# A helical minibinder against a bacterial histone family DNA-binding protein

Our starting design is a 90-residue minibinder with five helices. Its second and third helices lie against a hydrophobic surface of the target, a bacterial histone family DNA-binding protein, while its fourth and fifth meet the target's strands and nearby arginines.

Target: MTKADIVEKASAAVDMPKRKGEVVVNMVLRCIIDALAEGERVDLRGFGSFRVSSRHDRTGRNPRTGQEIDIPAKKVPLFRAGKEFRRRVNDDM

Starting design: SEEEEVEKLEKELRKILKEEGPEGAINKLVEILFKKTDDPEAMFKFLVAVFEAYADNPEEGLVEAMEGSAEEEGDPEQLKLAEKYKKLIQ

A model of the two together, with the target as the first chain:
Amino acid sequence: MTKADIVEKASAAVDMPKRKGEVVVNMVLRCIIDALAEGERVDLRGFGSFRVSSRHDRTGRNPRTGQEIDIPAKKVPLFRAGKEFRRRVNDDM
Amino acid sequence: SEEEEVEKLEKELRKILKEEGPEGAINKLVEILFKKTDDPEAMFKFLVAVFEAYADNPEEGLVEAMEGSAEEEGDPEQLKLAEKYKKLIQ
Repeated sequence: MTKADIVEKASAAVDMPKRKGEVVVNMVLRCIIDALAEGERVDLRGFGSFRVSSRHDRTGRNPRTGQEIDIPAKKVPLFRAGKEFRRRVNDDM
Repeated sequence: SEEEEVEKLEKELRKILKEEGPEGAINKLVEILFKKTDDPEAMFKFLVAVFEAYADNPEEGLVEAMEGSAEEEGDPEQLKLAEKYKKLIQ
């Protein structure tokens, strides 16, 4: 899926004219993606927040040998829905 | 015209970015995106677009991100929200 496909889907989802939607959606997506790549939290008042969490190192098991192995910490994106987001979902769903 | 509206929006966003930084600009954009809609499906589709950058299956990536947040914060209402979304994508 290309960046243009993503922008088109997002613009259609928010019922916005294609040209205006391309500017707005592209800028928002770029800002969020760039901030998360730097490990920064993005707080969208009412909508929710994005952050990067480091999972701690943990012990896993090699399924082939059964030996314990260390799984190094990695950064994962997290999303917490905001108050207004939850209200809209609960009212319409 | 639509081109004039886009140019005016870009000028406004650049002003906000200069005066308030990236957080101010992002909050303004999200306000614009969701001002006209109460549709939760549109809100989820926007989130999926964000996760296209991070996951081969962005819908599952979003579910994992919501569930991970709920686990870290002990938030059962977030888990319920993630479960509602999982039913939507079945």

Every structure and outcome here comes from computation, with nothing measured at the bench. Target residues are always labelled as such; all others are the binder's.

## Round 1: Phe44 to Tyr, Lys45 to Phe, Gln78 to Asn

Predicted binding is about unchanged, so the starting design remains the running best. Tyr44 lets go of target Phe85 and Val89, while Phe45 finds target Met1, Ile6 and Lys9. In the fifth helix, the shorter Asn78 keeps glutamine's hydrogen bonds to the backbone of target Phe79 and Ala81, but not to target Arg86.

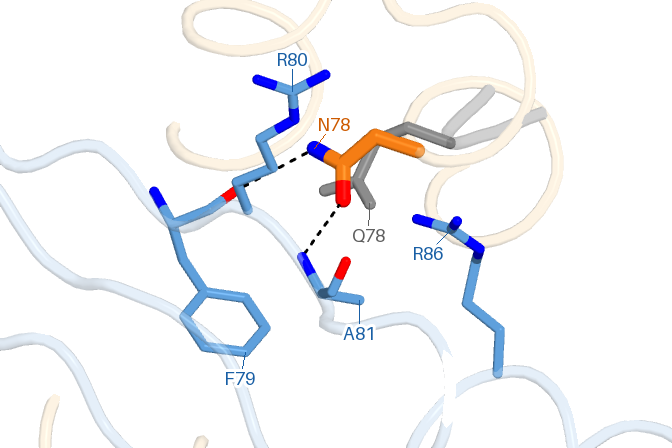
Gln78 to Asn beside target Phe79, Ala81 and Arg86, with the old side chain gray, the new orange and the target's residues blue. Throughout, dashed lines are the polar contacts of just the one model drawn; the text goes by what most predictions agree on, which may be fewer bonds.

## Round 2: Lys36 to Ser, Met43 to Lys, Gln78 to Trp

This design ranks far lower, with no reliable placement on the target. Lys43 puts charge where methionine touched target Phe47 and Phe85, and Trp78 removes a hydrogen-bonding amide. Either could be responsible.

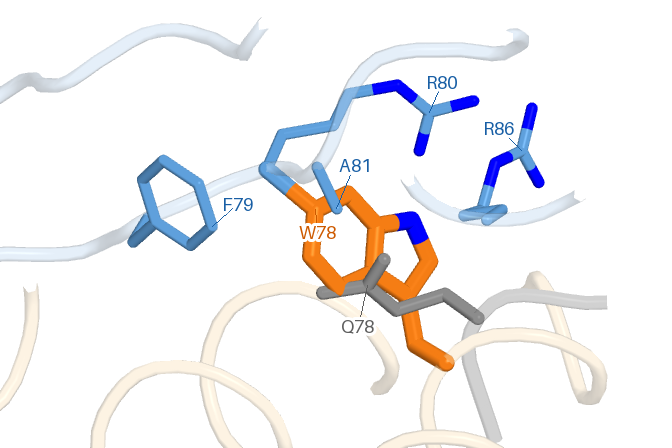
Gln78 to Trp beside target Phe79, Arg80, Ala81 and Arg86.

## Round 3: Asn27 to Glu, Thr37 to Glu, Gln78 to Trp

We get a much poorer predicted binder whose position is uncertain. Asn27 hydrogen-bonds to the backbone of target Asp43 and Arg45, where glutamate might be repelled by the aspartate. Trp78 is again a suspect.

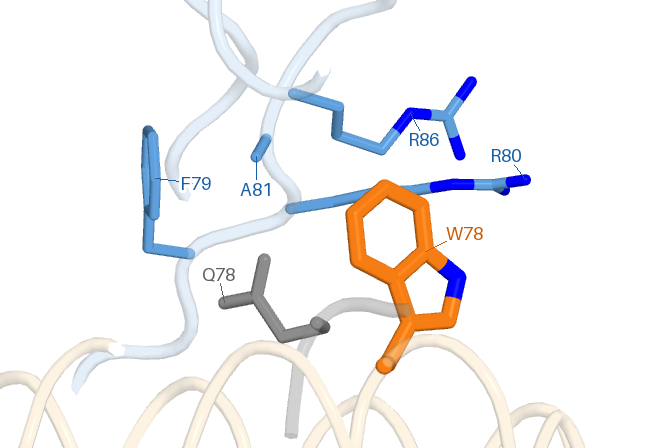
Gln78 to Trp near target Phe79, Ala81 and Arg86.

## Round 4: Phe46 to Trp, Glu73 to Asn, Asp75 to Glu

These replacements are predicted to weaken binding. In the third helix, Trp46 loses phenylalanine's contacts with target Val28, Ile32 and Phe47. Neutral Asn73 gives up salt bridges to target Arg51 and Arg80, and Glu75 holds target Arg80 but loses target Arg86. Both packing and charge pairing may suffer.

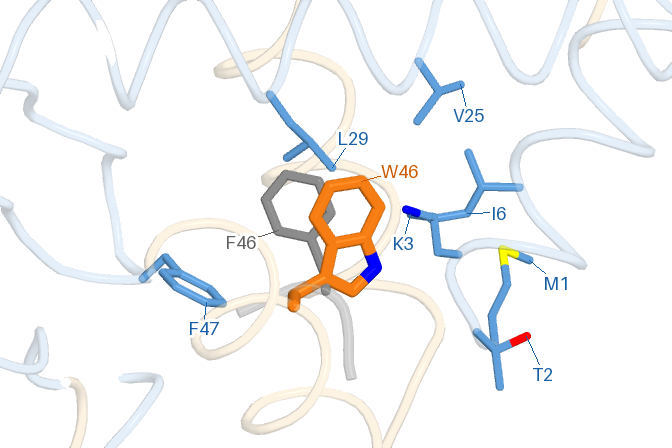
Phe46 to Trp among target Ile6, Leu29 and Phe47.

## Round 5: Glu2 to Arg, Val30 to Ile

The ranking hardly moves. Ile30 rests against target Leu44 and Phe47 just as valine does, suggesting room for an extra carbon. Arg2, at the binder's tip, drops contacts with target Pro17 and Arg19.

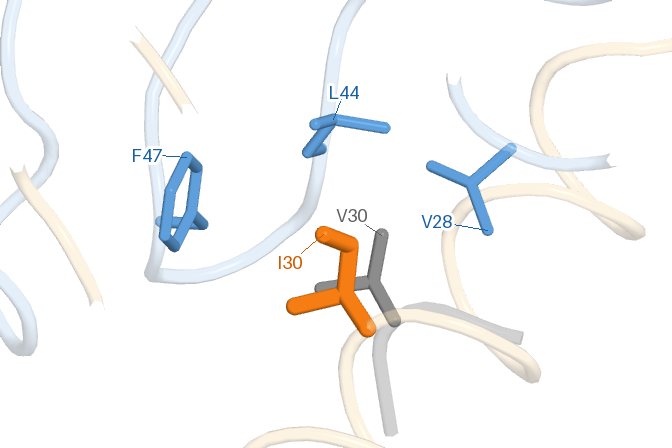
Val30 to Ile beside target Val28, Leu44 and Phe47.

## Round 6: Leu29 to Ala, Gln78 to Trp

Binding is predicted to weaken sharply, and no dependable complex emerges. Alanine trims a second-helix side chain that touched target Val24, Met27 and Val28, but with Trp78 present we cannot judge that trimming.

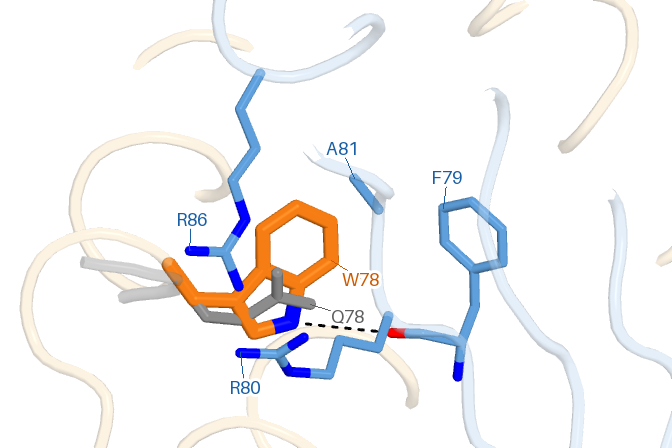
Gln78 to Trp with target Phe79, Arg80 and Ala81.

## Round 7: Ala65 to Ile, Met66 to Phe, Gln78 to Trp

The result ranks far lower and cannot be placed with confidence. Ala65 shares a backbone hydrogen bond with target Phe79, a close approach that isoleucine could obstruct. Trp78 is the common thread in our large losses, though never tested alone.

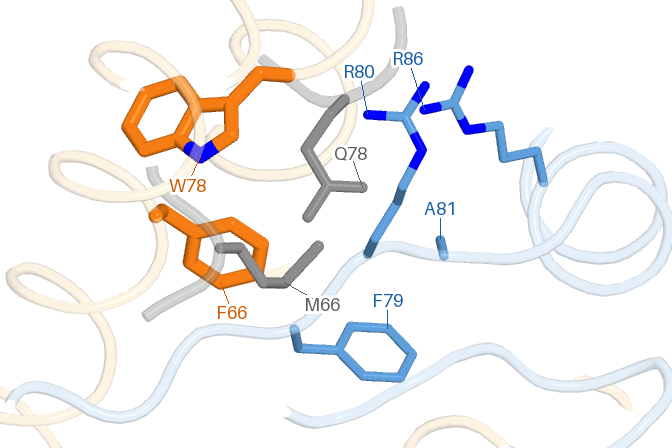
Gln78 to Trp and Met66 to Phe around target Phe79 and Arg80.

## Round 8: Glu10 to Trp, Leu33 to Phe

This pair ranks about level with the running best. Phe33 loses leucine's packing against target Val14, Met16 and Val24, while Trp10 newly reaches target Met16, perhaps compensating.

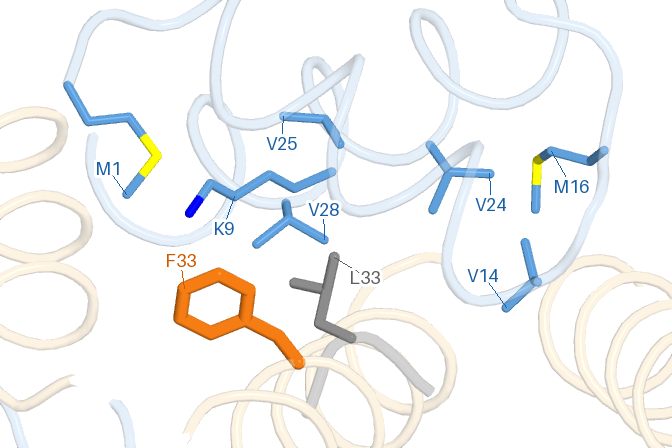
Leu33 to Phe near target Val14, Met16 and Val24.

## Round 9: Val30 to Tyr, Pro40 to Tyr, Leu81 to Ser

Here we have a poorer predicted binder. Tyr30 keeps valine's partners, but Tyr40 trades target Val89, Asp92 and Met93 for target Arg88. Small, polar Ser81 gives up leucine's packing against target Phe85 and Val89. Reduced cover of that target helix plausibly matters.

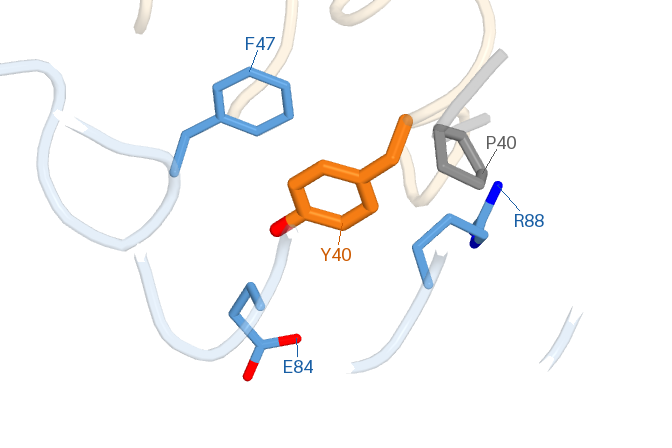
Pro40 to Tyr near target Phe47, Glu84 and Arg88, with the old binder laid onto the new pose.

## Round 10: Leu33 to Val, Pro40 to Phe, Glu73 to Tyr

The design ranks much lower, leaving no trustworthy structure to inspect. Tyr73 removes the charge paired with target Arg51 and Arg80, Val33 shortens a packing side chain, and Phe40 may crowd the start of the third helix.

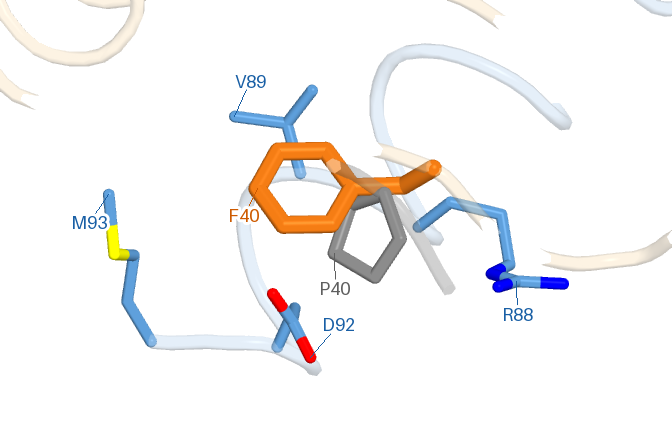
Pro40 to Phe beside target Arg88, Val89, Asp92 and Met93.

## Round 11: Tyr54 to Phe, Gln78 to Tyr, Leu88 to Phe

Predicted binding weakens greatly, and the docking becomes uncertain. Phe54 cannot make tyrosine's hydrogen bond to the backbone of target Ile33, while Leu88 only grazed the target. Another aromatic ring replacing Gln78 looks the likeliest cause.

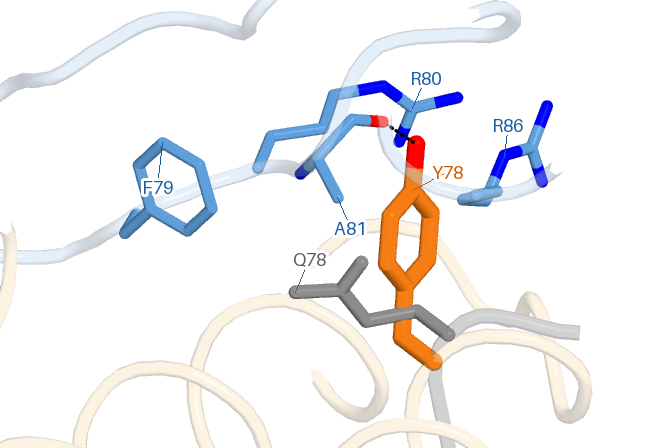
Gln78 to Tyr beside target Phe79, Ala81 and Arg86.

## Round 12: Thr37 to Glu, Leu79 to Lys, Leu88 to Lys

This combination ranks lower. Glu37, in a loop, keeps the backbone hydrogen bond to target Arg88, but neighbouring Asp38 loses its salt bridge to that arginine, and Phe44 leaves target Phe85. Neither lysine makes steady contact, and no single cause stands out.

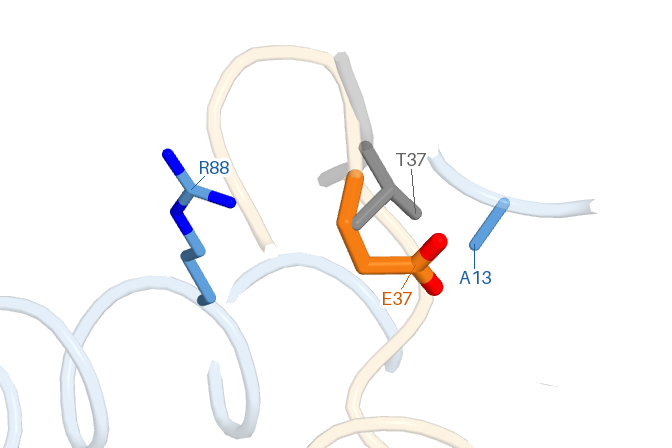
Thr37 to Glu with target Ala13 and Arg88.

## Round 13: Val50 to Trp, Glu72 to Asp, Asp75 to Gln

A far poorer predicted binder results, without a convincing fit. Val50 nestles among target Leu29, Ile32 and Phe50, where tryptophan is probably too large. Shortening Glu72 and neutralizing Asp75 could also disrupt salt bridges to the target's arginines.

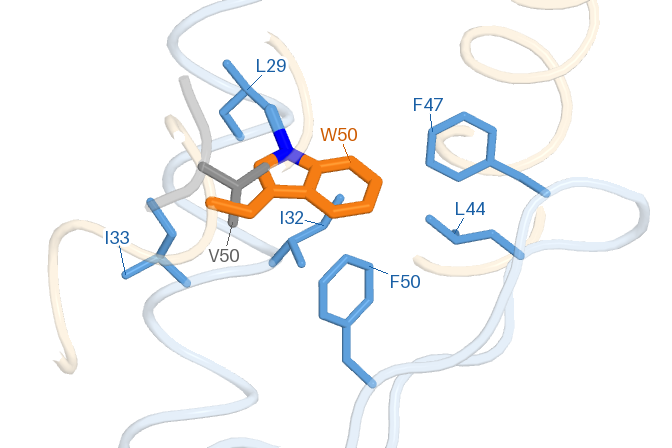
Val50 to Trp among target Leu29, Ile32 and Phe50.

## Round 14: Thr37 to Glu, Ala65 to Gly

The pair ranks far lower, its placement unresolved. Glu37 still allowed a defined complex in round 12, so suspicion falls on Gly65. Glycine removes the methyl group beside target Leu78 and may loosen the fourth helix.

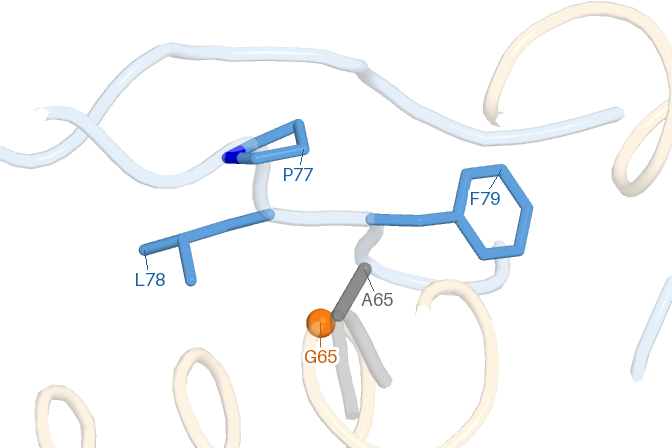
Ala65 to Gly beside target Pro77, Leu78 and Phe79.

## Round 15: Ile32 to Trp, Glu52 to Trp

Together these are predicted to weaken binding severely, and no clear arrangement appears. Ile32 only brushed target Met16, and Glu52 lay against target Met1 and Ile6. Bulk may be the problem, but these contacts do not explain so large a loss.

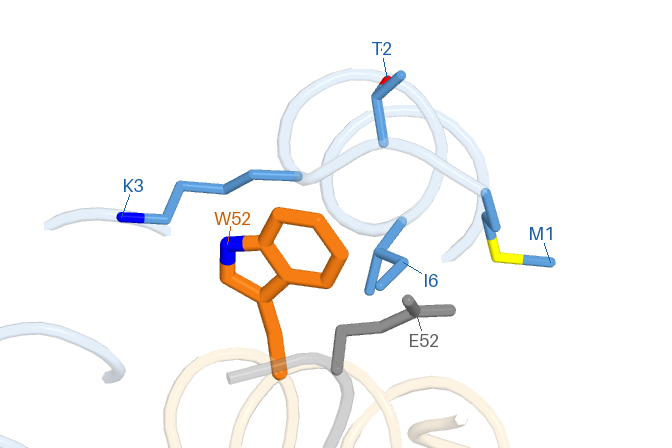
Glu52 to Trp near target Met1, Thr2, Lys3 and Ile6.

## Round 16: Tyr54 to Phe, Leu88 to Lys

This is a better predicted binder, and it becomes the running best. Phe54 exchanges the hydrogen bond to target Ile33 for packing against it, keeping target Leu36 and Pro77. A plain ring may suit that nonpolar patch. Lys88 now lies against target Met93, so either replacement could contribute.

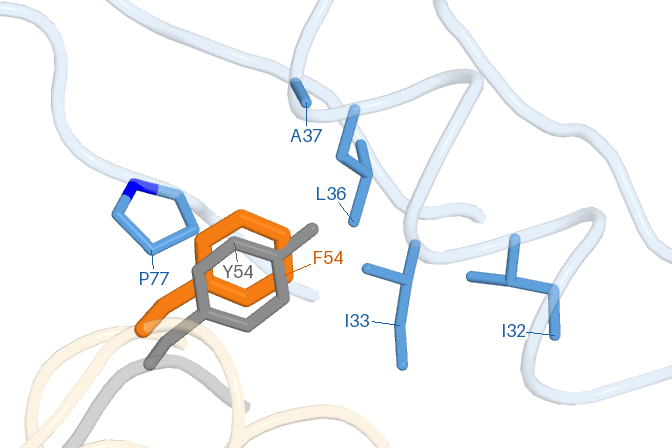
Tyr54 to Phe among target Ile33, Leu36 and Pro77.

## Round 17: Glu10 to Phe, Phe51 to Tyr

Against the new running best, predicted binding is much the same, and neither replacement is kept. Phe10 reaches target Val14, and Tyr51 adds a hydrogen bond to the backbone of target Pro77. However, Leu13 and Leu29 lose target Met27, possibly cancelling those gains.

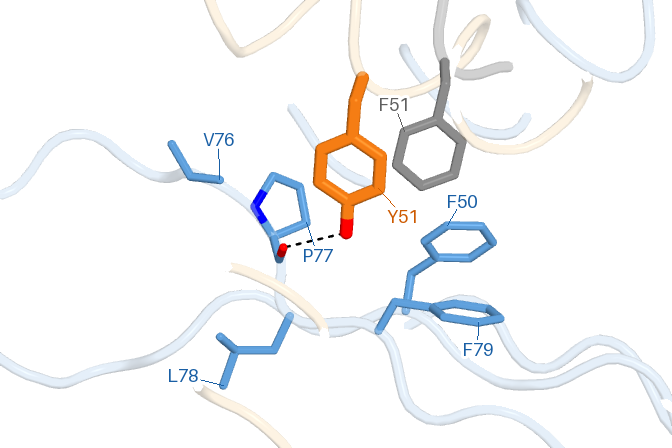
Phe51 to Tyr beside target Phe50, Val76 and Pro77.

## Round 18: Glu23 to Gln, Leu29 to Ala, Ala42 to Leu

These replacements are predicted to strengthen binding greatly, and all are carried forward. Glu23 sat near the like charge of target Asp43; neutral Gln23 hydrogen-bonds to that residue's backbone, probably relieving repulsion too. Leu42 reaches target Lys9 and Ala10, where alanine had no steady contact. Ala29 keeps only target Val28, yet its presence here points to Trp78 as the trouble in round 6. We cannot divide the credit.

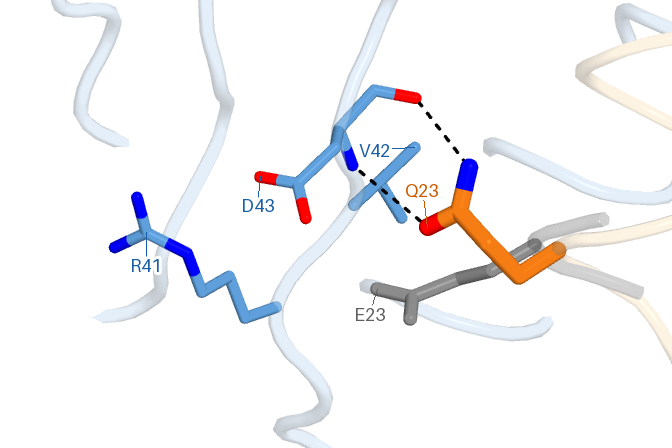
Glu23 to Gln beside target Arg41, Val42 and Asp43.

## What this target wants from a binder

The best design overall comes from round 18 and ranks far higher than the start. It carries Glu23 to Gln, Leu29 to Ala, Ala42 to Leu, Tyr54 to Phe and Leu88 to Lys.

Final design: SEEEEVEKLEKELRKILKEEGPQGAINKAVEILFKKTDDPELMFKFLVAVFEAFADNPEEGLVEAMEGSAEEEGDPEQLKLAEKYKKKIQ

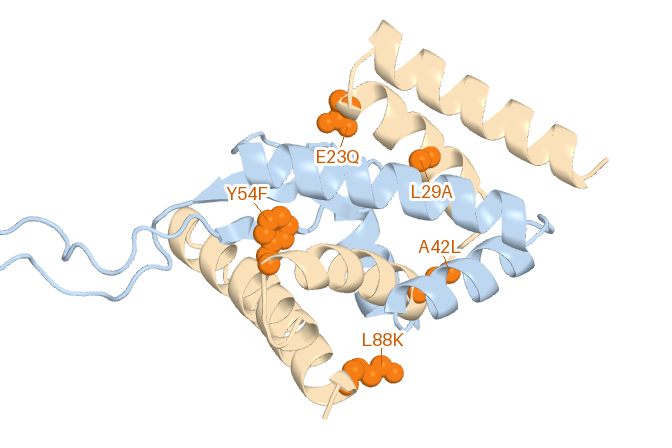
The final complex, with the target pale blue, the binder pale orange and the replaced side chains as orange spheres.

The predictions favor a hydrophobic third helix, with Met43, Phe46, Leu47, Val50, Phe51 and Phe54 covering the surface around target Ile32, Phe47, Phe50, Pro77 and Phe85. Leu42 and Leu81 extend that packing. Along the target's strands, they favor alanine at 65, an amide at 78, and acids at 72, 73 and 75 facing target Arg51, Arg80 and nearby Arg86. Beside target Asp43, they favor a neutral hydrogen-bonding side chain at 23.

They disfavor aromatic rings at 40 and 78, tryptophan at 46 or 50, charge at 43, resizing Ala65, and removing the acids that meet the target's arginines. Because every round combines replacements, each of these preferences remains an inference.